# Reshaping a helical minibinder against a Pit accessory protein

Our starting design is a 94-residue minibinder that lays two long helices across a largely helical target, a Pit accessory protein from Bacteroidales.

Target sequence: MERKGDRVSDKIFEELNSTFITPFDREDINNLANKLDDVTDYINSCAKRIVLYHPKRIPNSAVQLGELLKEAAAHINHAVSELDDLKKDAKKIKKYCSQLHVIENSADDVYENFLIDLFENEKDAVEVIKLKEIMHELERAADAAEDVGKIIKTIIVKYA

Starting design: DKVSESEELEAFRIALLIAAEEALKKVKKLIEKIKKVIEFLDEAPPDKDSEKTHEKVRKFFIKLIKKYVKEVVGIVDEILDAIIEAFRAMLRRR

Co-folded model of the target and the binder:
Amino acid sequence: MERKGDRVSDKIFEELNSTFITPFDREDINNLANKLDDVTDYINSCAKRIVLYHPKRIPNSAVQLGELLKEAAAHINHAVSELDDLKKDAKKIKKYCSQLHVIENSADDVYENFLIDLFENEKDAVEVIKLKEIMHELERAADAAEDVGKIIKTIIVKYA
Amino acid sequence: DKVSESEELEAFRIALLIAAEEALKKVKKLIEKIKKVIEFLDEAPPDKDSEKTHEKVRKFFIKLIKKYVKEVVGIVDEILDAIIEAFRAMLRRR
Repeated sequence: MERKGDRVSDKIFEELNSTFITPFDREDINNLANKLDDVTDYINSCAKRIVLYHPKRIPNSAVQLGELLKEAAAHINHAVSELDDLKKDAKKIKKYCSQLHVIENSADDVYENFLIDLFENEKDAVEVIKLKEIMHELERAADAAEDVGKIIKTIIVKYA
Repeated sequence: DKVSESEELEAFRIALLIAAEEALKKVKKLIEKIKKVIEFLDEAPPDKDSEKTHEKVRKFFIKLIKKYVKEVVGIVDEILDAIIEAFRAMLRRR
């Protein structure tokens, strides 16, 4: 049985599809919410793997990825803070979102350098698997954070 | 002492897991609130002046998005602090 709230949501989408002008695309907002959930899920998955796998060591690059994710969160916060007037602040919002792309590129570089060092210097294959999976979740979180920025940019383009 | 160090690291890992699970619960609750904003648009009264109706709905929607997204991002920032501290604690024990 469907929930009452789900049926109301379907009716809203049907009415919006029949109108020419809407203030926001509902799918963009739903995608924003889901992608923020993805960021949190990847970070939680990283924490779970630390507990489950008991790695013998953590690379310094793990701190680097964590700090880059904090920068991404700050940029998302700033971009959202400027949504009050899309015409006035669209350029500023686009700048914050473009910095998320830069942050993701930096995270990708940190992760790739970590992989090179891992496969060159870690002799215990089980530790390679543990560390790779932990670090991959952080890199996935950075990818998802960039996707949040892309969705915000889509909203700006549609409604500025 | 090796036993004391192992117990400290395990307690730190457990604390990290508890913090991460609590953060995830809070985020999922906030996500549900965002989805309720989408449903709220049916409840907004129609205004015969469509410009006023669009602006009123837009301002309300932006206010709610700002509130919930900023709360989610704040929770993300908190759990990242906990994870970074866990990483630094593990680095110091080597």

The binder's first helix runs along the target from H54 to R26, forming salt bridges with K48, D41 and D37. Its second helix presents a stripe of hydrophobic side chains, from F61 to L91, flanked by salt bridges to the target's D84, K70 and E67.

All structures and effects here come from computational assessment of the interface, not from experiment. Each mutant is built on, and compared with, the best design so far, which we call the working design.

## I to L at position 34 and I to F at position 84

The binder's I34 rests on target A33, and its I84 on target G66, E67 and K70. Changing both gives a predicted loss. The new leucine only grazes the target, while the phenylalanine keeps the old partners and adds target V63. Looser packing at 34 or awkward bulk at 84 could be responsible. We keep the starting design.

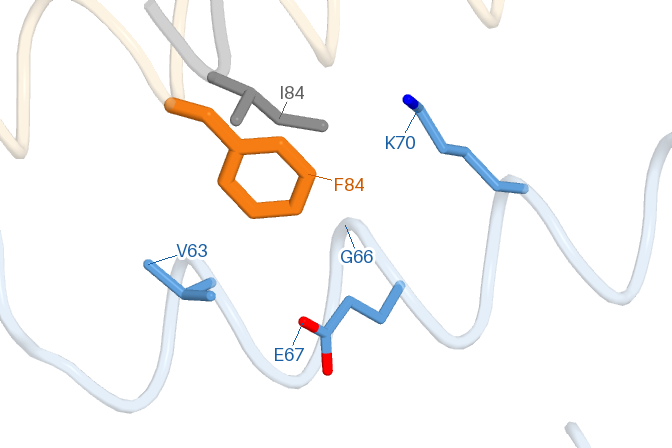
I to F at position 84 by target V63, G66, E67 and K70, with the old binder laid onto the new pose; in close-ups the old side chain is gray, the new one orange and the target blue. Only one of the repeated predictions is pictured each time, with dashes for its possible hydrogen bonds; the text counts only contacts that most of the models share.

## F to V at position 87

The binder's F87 sits among target I50, I58, A62, V63 and L138. With valine here, the mutant is predicted to bind far worse, and we discard it. No reliable pose emerges, so there are no contacts to inspect. Valine is probably too small for this hydrophobic pocket.

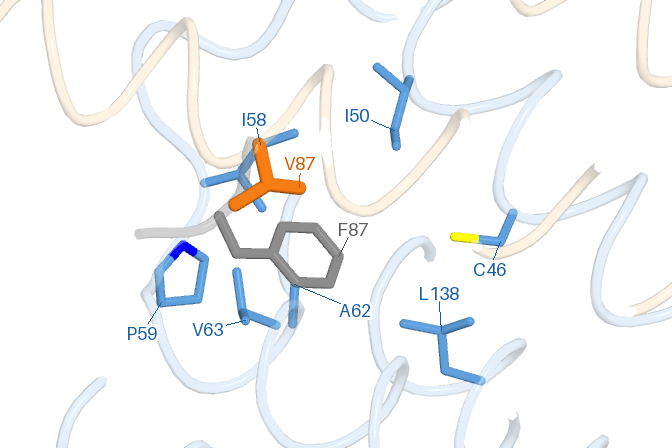
F to V at position 87, with target I50, I58, A62, V63 and L138.

## L to F at position 80 and I to L at position 84

These binder residues lie a helical turn apart, L80 against target I43, L69 and K70, and I84 against target G66, E67 and K70. The pair is expected to hurt badly and is dropped. The model cannot place this mutant with confidence. Both substitutions stay hydrophobic, so shape may matter here, though neither can be singled out.

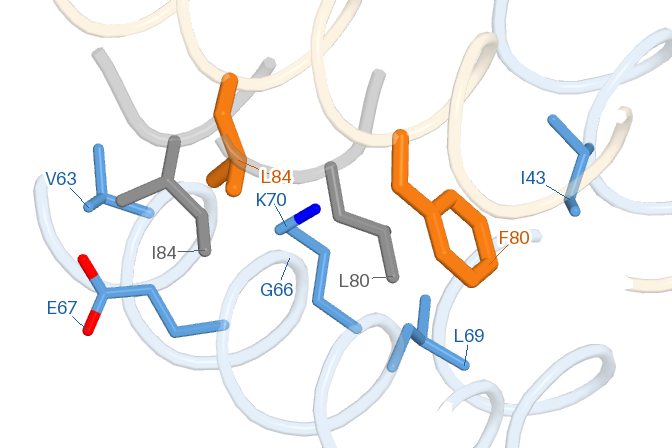
L to F at position 80 and I to L at position 84, near target I43, G66, L69 and K70.

## F to V at position 61 and L to Y at position 80

The binder's F61 touches target F24 and I29, and its L80 touches target I43, L69 and K70. This mutant is predicted to bind worse, so the working design stands. Valine keeps both partners, but tyrosine trades target I43 and L69 for G66 and E67. The pose shifts, and binder D81 loses its salt bridge to target K70. The ring may fit poorly, although the smaller residue at 61 could contribute.

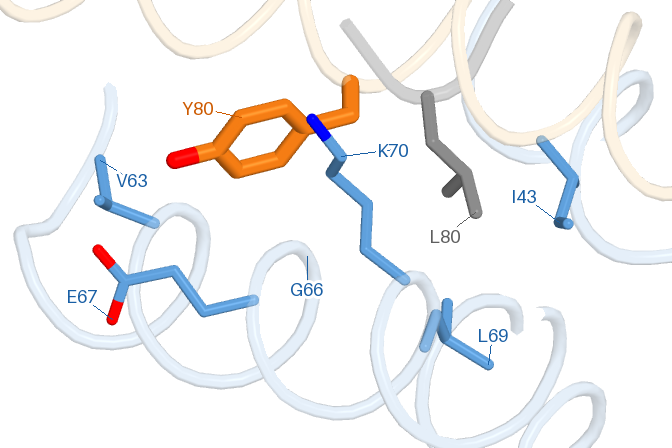
L to Y at position 80, with target I43, G66, E67, L69 and K70.

## V to H at position 73

The binder's V73 nestles against target A73 and I76. Histidine is predicted to be harmful and is not kept. It gains a hydrogen bond to target N77 but leaves I76, and the binder's K70 loses its hydrogen bond to target S81. The new polar contact apparently does not repay the disturbed packing.

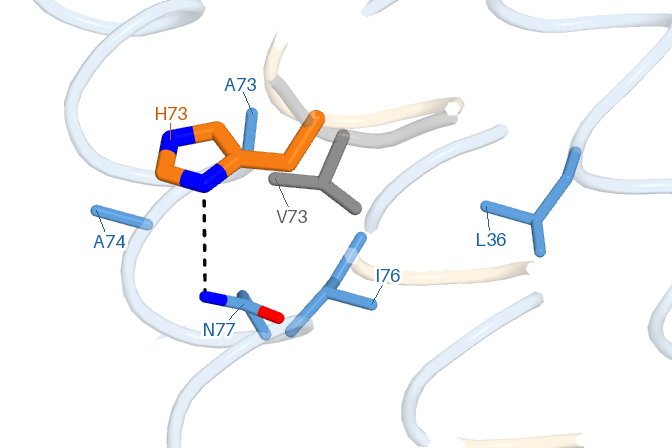
V to H at position 73, with target A73, I76 and N77.

## I to L at position 65

The binder's I65 only brushes target I29, V80 and L83. Here we get a predicted gain, and this mutant becomes the working design. Leucine packs against target I29, although binder L41 loses touch with target R26. Moving the side chain's branch outward may ease the fit in this particular setting.

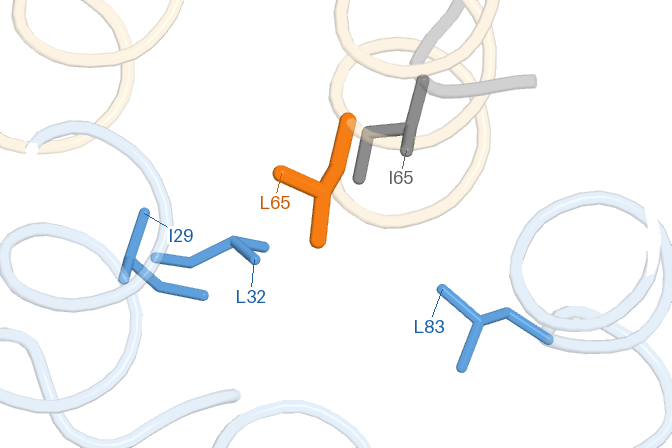
I to L at position 65, with target I29, L32 and L83.

## L to V at position 91

Near the end of the second helix, binder L91 leans on target N60. Valine brings a large predicted loss, and leucine stays. The shorter side chain makes no lasting contact, and farther away binder I62 and K70 also lose contacts. Reach may matter, as may valine's lower preference for helices.

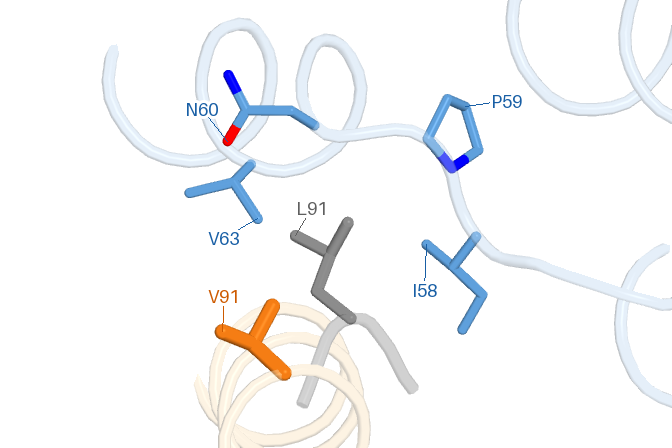
L to V at position 91, with target I58, P59, N60 and V63.

## K to W at position 35 and P to L at position 45

In the working design, binder K35 touches target A33 and hydrogen-bonds to N34, while the binder's loop residue P45 skims target N17, T19 and F20. Together the substitutions are expected to hurt, and we leave them behind. Tryptophan merely grazes target R26, and leucine finds no stable partner. The pose shifts, and binder K28 loses its salt bridge to target D41. Losing these polar links may explain the result.

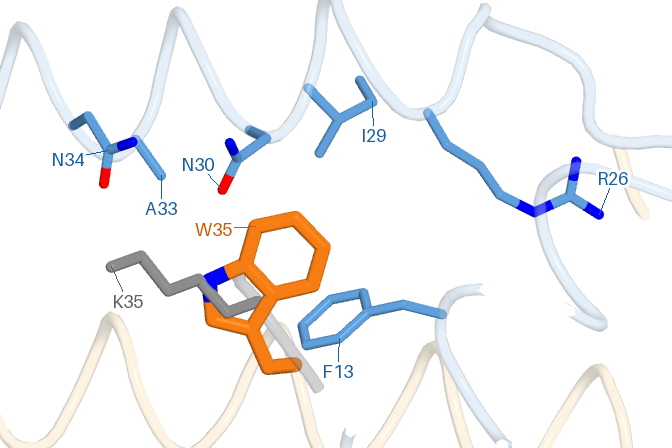
K to W at position 35, with target R26, A33 and N34.

## F to L at position 87

We return to binder F87, in its pocket of target I50, I58, A62, V63 and L138. Leucine is predicted to be very harmful, so phenylalanine remains. It still reaches target I58, A62 and V63, but misses I50 and L138. Taken with valine, this suggests that the pocket needs the ring's full size.

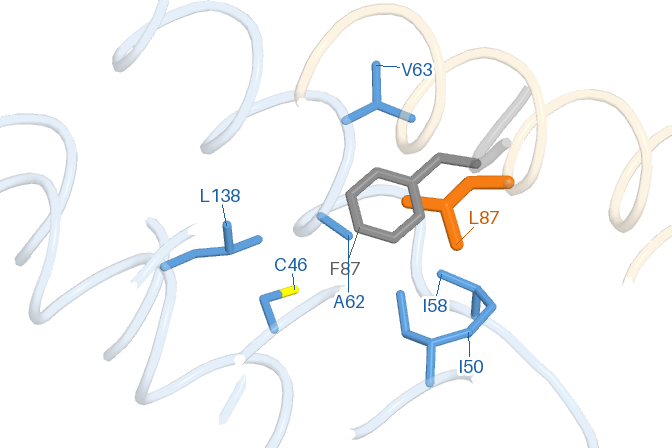
F to L at position 87, with target I50, I58, A62, V63 and L138.

## V to T at position 69 and L to Y at position 80

The binder's V69 contacts target L36 and V80, and its L80 contacts target I43, L69 and K70. This combination is predicted to bind much worse and is set aside. Threonine hydrogen-bonds to target N77 and tyrosine to target E67, but they abandon L36, I43 and L69. The pair seems to exchange valuable hydrophobic packing for hydrogen bonds that water could supply.

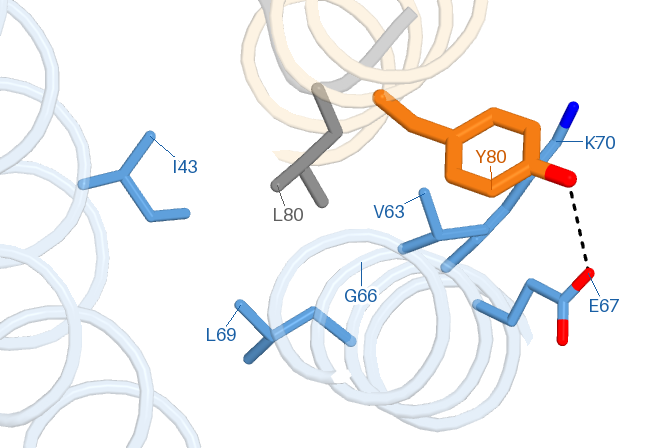
L to Y at position 80, with target I43, G66, E67, L69 and K70.

## I to L at position 79 and R to Q at position 94

The binder's I79 lies on target I43, while its terminal R94 has no persistent partner. This mutant is predicted to bind better, and both substitutions enter the working design. Leucine adds target N44. Glutamine rests on target R57 and hydrogen-bonds to the backbone of I58, while binder F87 picks up target I134. Removing a positive charge near R57 may help, as may the new packing, but we cannot divide the credit.

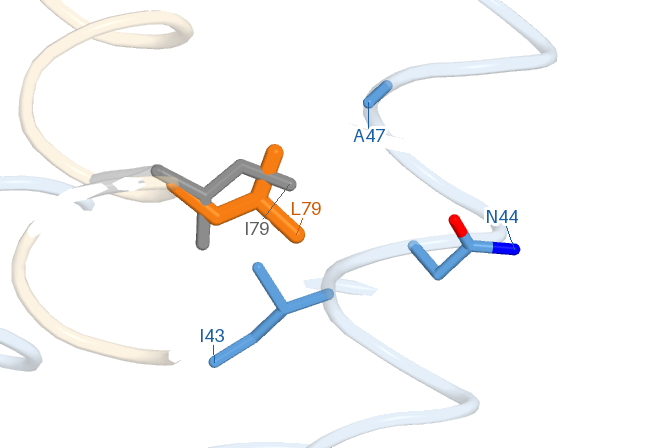
I to L at position 79, with target I43, N44 and A47.

## F to G at position 40

In the new working design, binder F40 touches target F13. Removing its side chain is predicted to be harmless, though without a gain we keep phenylalanine. Glycine makes no lasting contact, so this aromatic pairing probably contributes little.

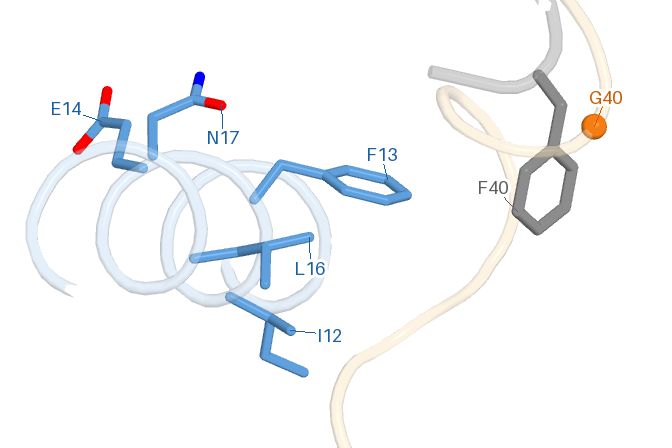
F to G at position 40, with target F13 and its neighbors.

## L to I at position 65

The binder's L65 now packs against target I29, L32 and L83. Restoring isoleucine leaves predicted binding about the same, and leucine stays. Isoleucine touches the same residues more lightly. Leucine's earlier advantage may therefore depend on the rest of the design, and the contacts do not explain why.

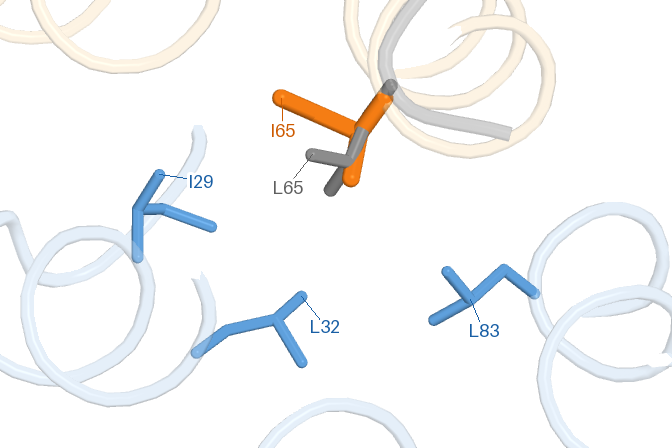
L to I at position 65, with target I29, L32 and L83.

## I to T at position 84

The binder's I84 covers target G66, E67 and K70. Threonine produces a large predicted loss and is rejected. It leaves those residues and just grazes target V63, while the pose shifts and first-helix contacts are lost. Glycine has no side chain, so the surface at G66 probably needs a well-fitted hydrophobic group to cover it.

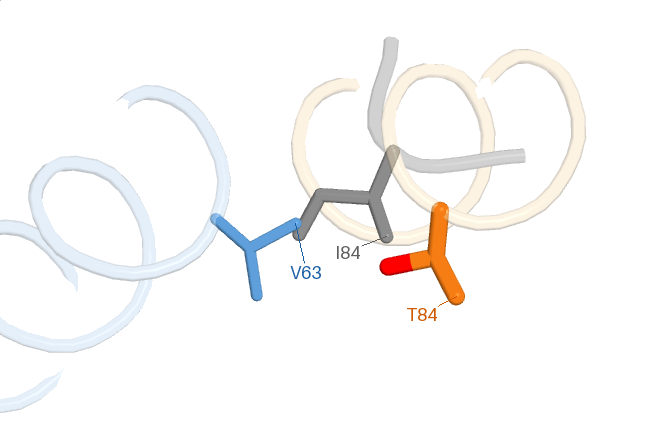
I to T at position 84 near target V63, with the old binder laid onto the new pose.

## P to M at position 45

In the binder's loop, P45 lightly touches target N17 and F20. Methionine is expected neither to help nor to hurt, so proline is retained. The longer side chain only skims target T19 and F20, suggesting that it finds no pocket to fill.

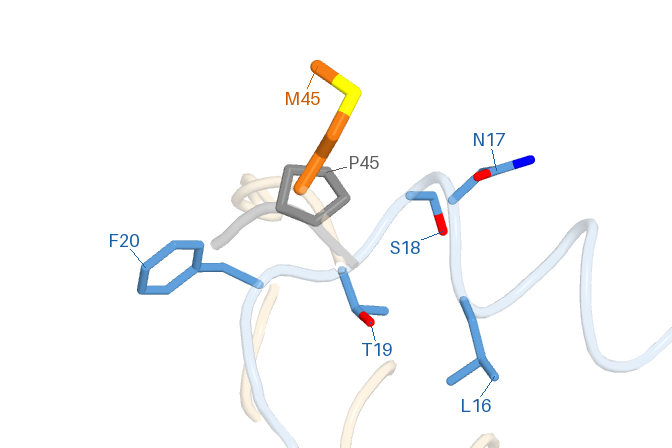
P to M at position 45, with target N17, T19 and F20.

## L to N at position 41 and L to F at position 80

The binder's L41 rests on target T22 and P23, and its backbone hydrogen-bonds to target R26. Binder L80 meets target I43, L69 and K70. The mutant is predicted to bind far worse, and the working design is unchanged. Asparagine bonds to the backbone of target F24 but loses P23 and R26. Phenylalanine keeps its partners and adds target A73, yet distant binder L16 comes off target I50 and V51. The ring may wedge the surfaces apart, or asparagine may be at fault.

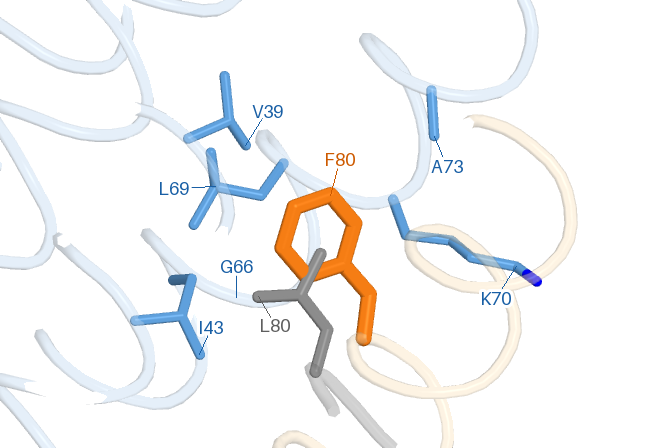
L to F at position 80, with target I43, L69, K70 and A73.

## R to Y at position 13 and E to K at position 55

The binder's R13 touches and hydrogen-bonds to target H54, while its E55 has no regular partner. The pair is predicted to be harmless but offers no gain, so it is not carried forward. Tyrosine lies against target I50, V51 and H54, perhaps offsetting the lost hydrogen bond. Lysine likewise stays clear of the target.

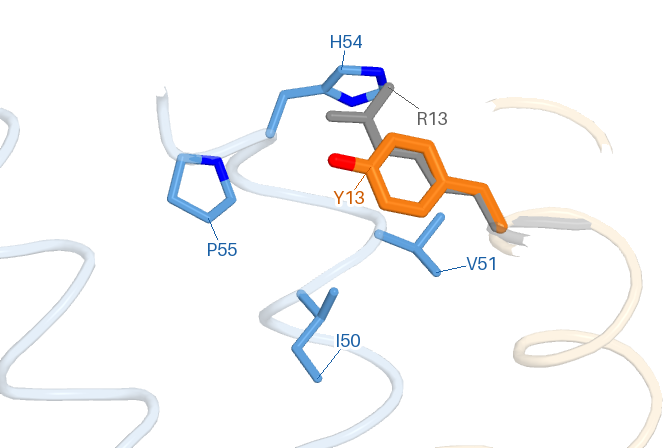
R to Y at position 13, with target I50, V51 and H54.

## L to A at position 24 and L to E at position 91

The binder's L24 sits against target N44, and its L91 against target N60. Replacing both leucines gives a predicted loss, and neither substitution is kept. Alanine hardly reaches N44, and glutamate only brushes target N60 and V63. Thinner packing at either site could account for this.

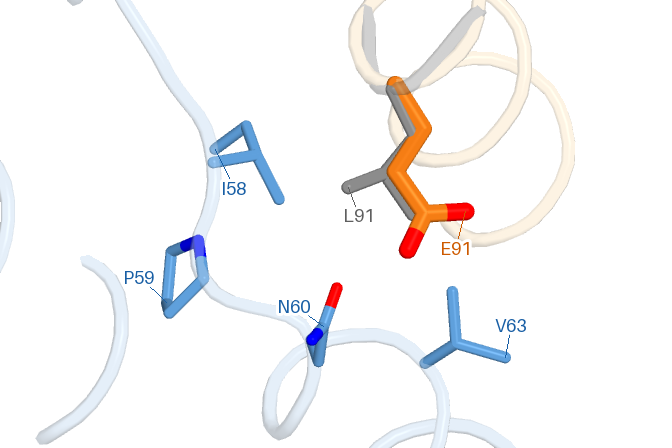
L to E at position 91, with target N60 and V63.

## The resulting design and what the target wants

The best design carries I to L at position 65, I to L at position 79 and R to Q at position 94. It is predicted to bind far better than the start, with a confidently modelled interface.

Final design: DKVSESEELEAFRIALLIAAEEALKKVKKLIEKIKKVIEFLDEAPPDKDSEKTHEKVRKFFIKLLKKYVKEVVGIVDELLDAIIEAFRAMLRRQ

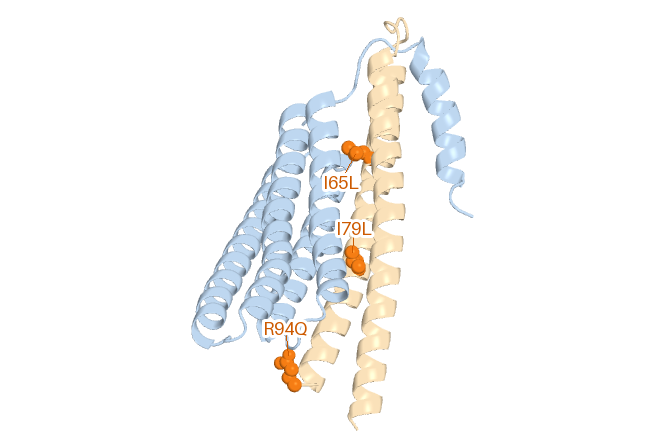
The final complex, with the target pale blue, the binder pale orange and the side chains that differ from the start as orange spheres.

The predictions favor a closely fitted hydrophobic stripe on the binder's second helix. Its clearest needs are a large ring at 87 for the pocket around target I50 and L138, isoleucine at 84 over target G66, and leucine at 91 beside target N60. Valine suits 73 better than histidine. Leucine is the safest choice at 80, where every aromatic mutant is a predicted loss, though always alongside another substitution.

The predictions also favor leucine at 79 together with glutamine at 94, and leucine at 65, where isoleucine can do about as well. Binder positions 13, 40, 45 and 55 tolerate the substitutions tried. Around the core, the modelled interface retains salt bridges to target D37, D41, K48, E67, K70 and D84.

The predictions argue against shrinking the side chains at binder positions 84, 87 and 91, and against giving up hydrophobic packing in the stripe for a new hydrogen bond.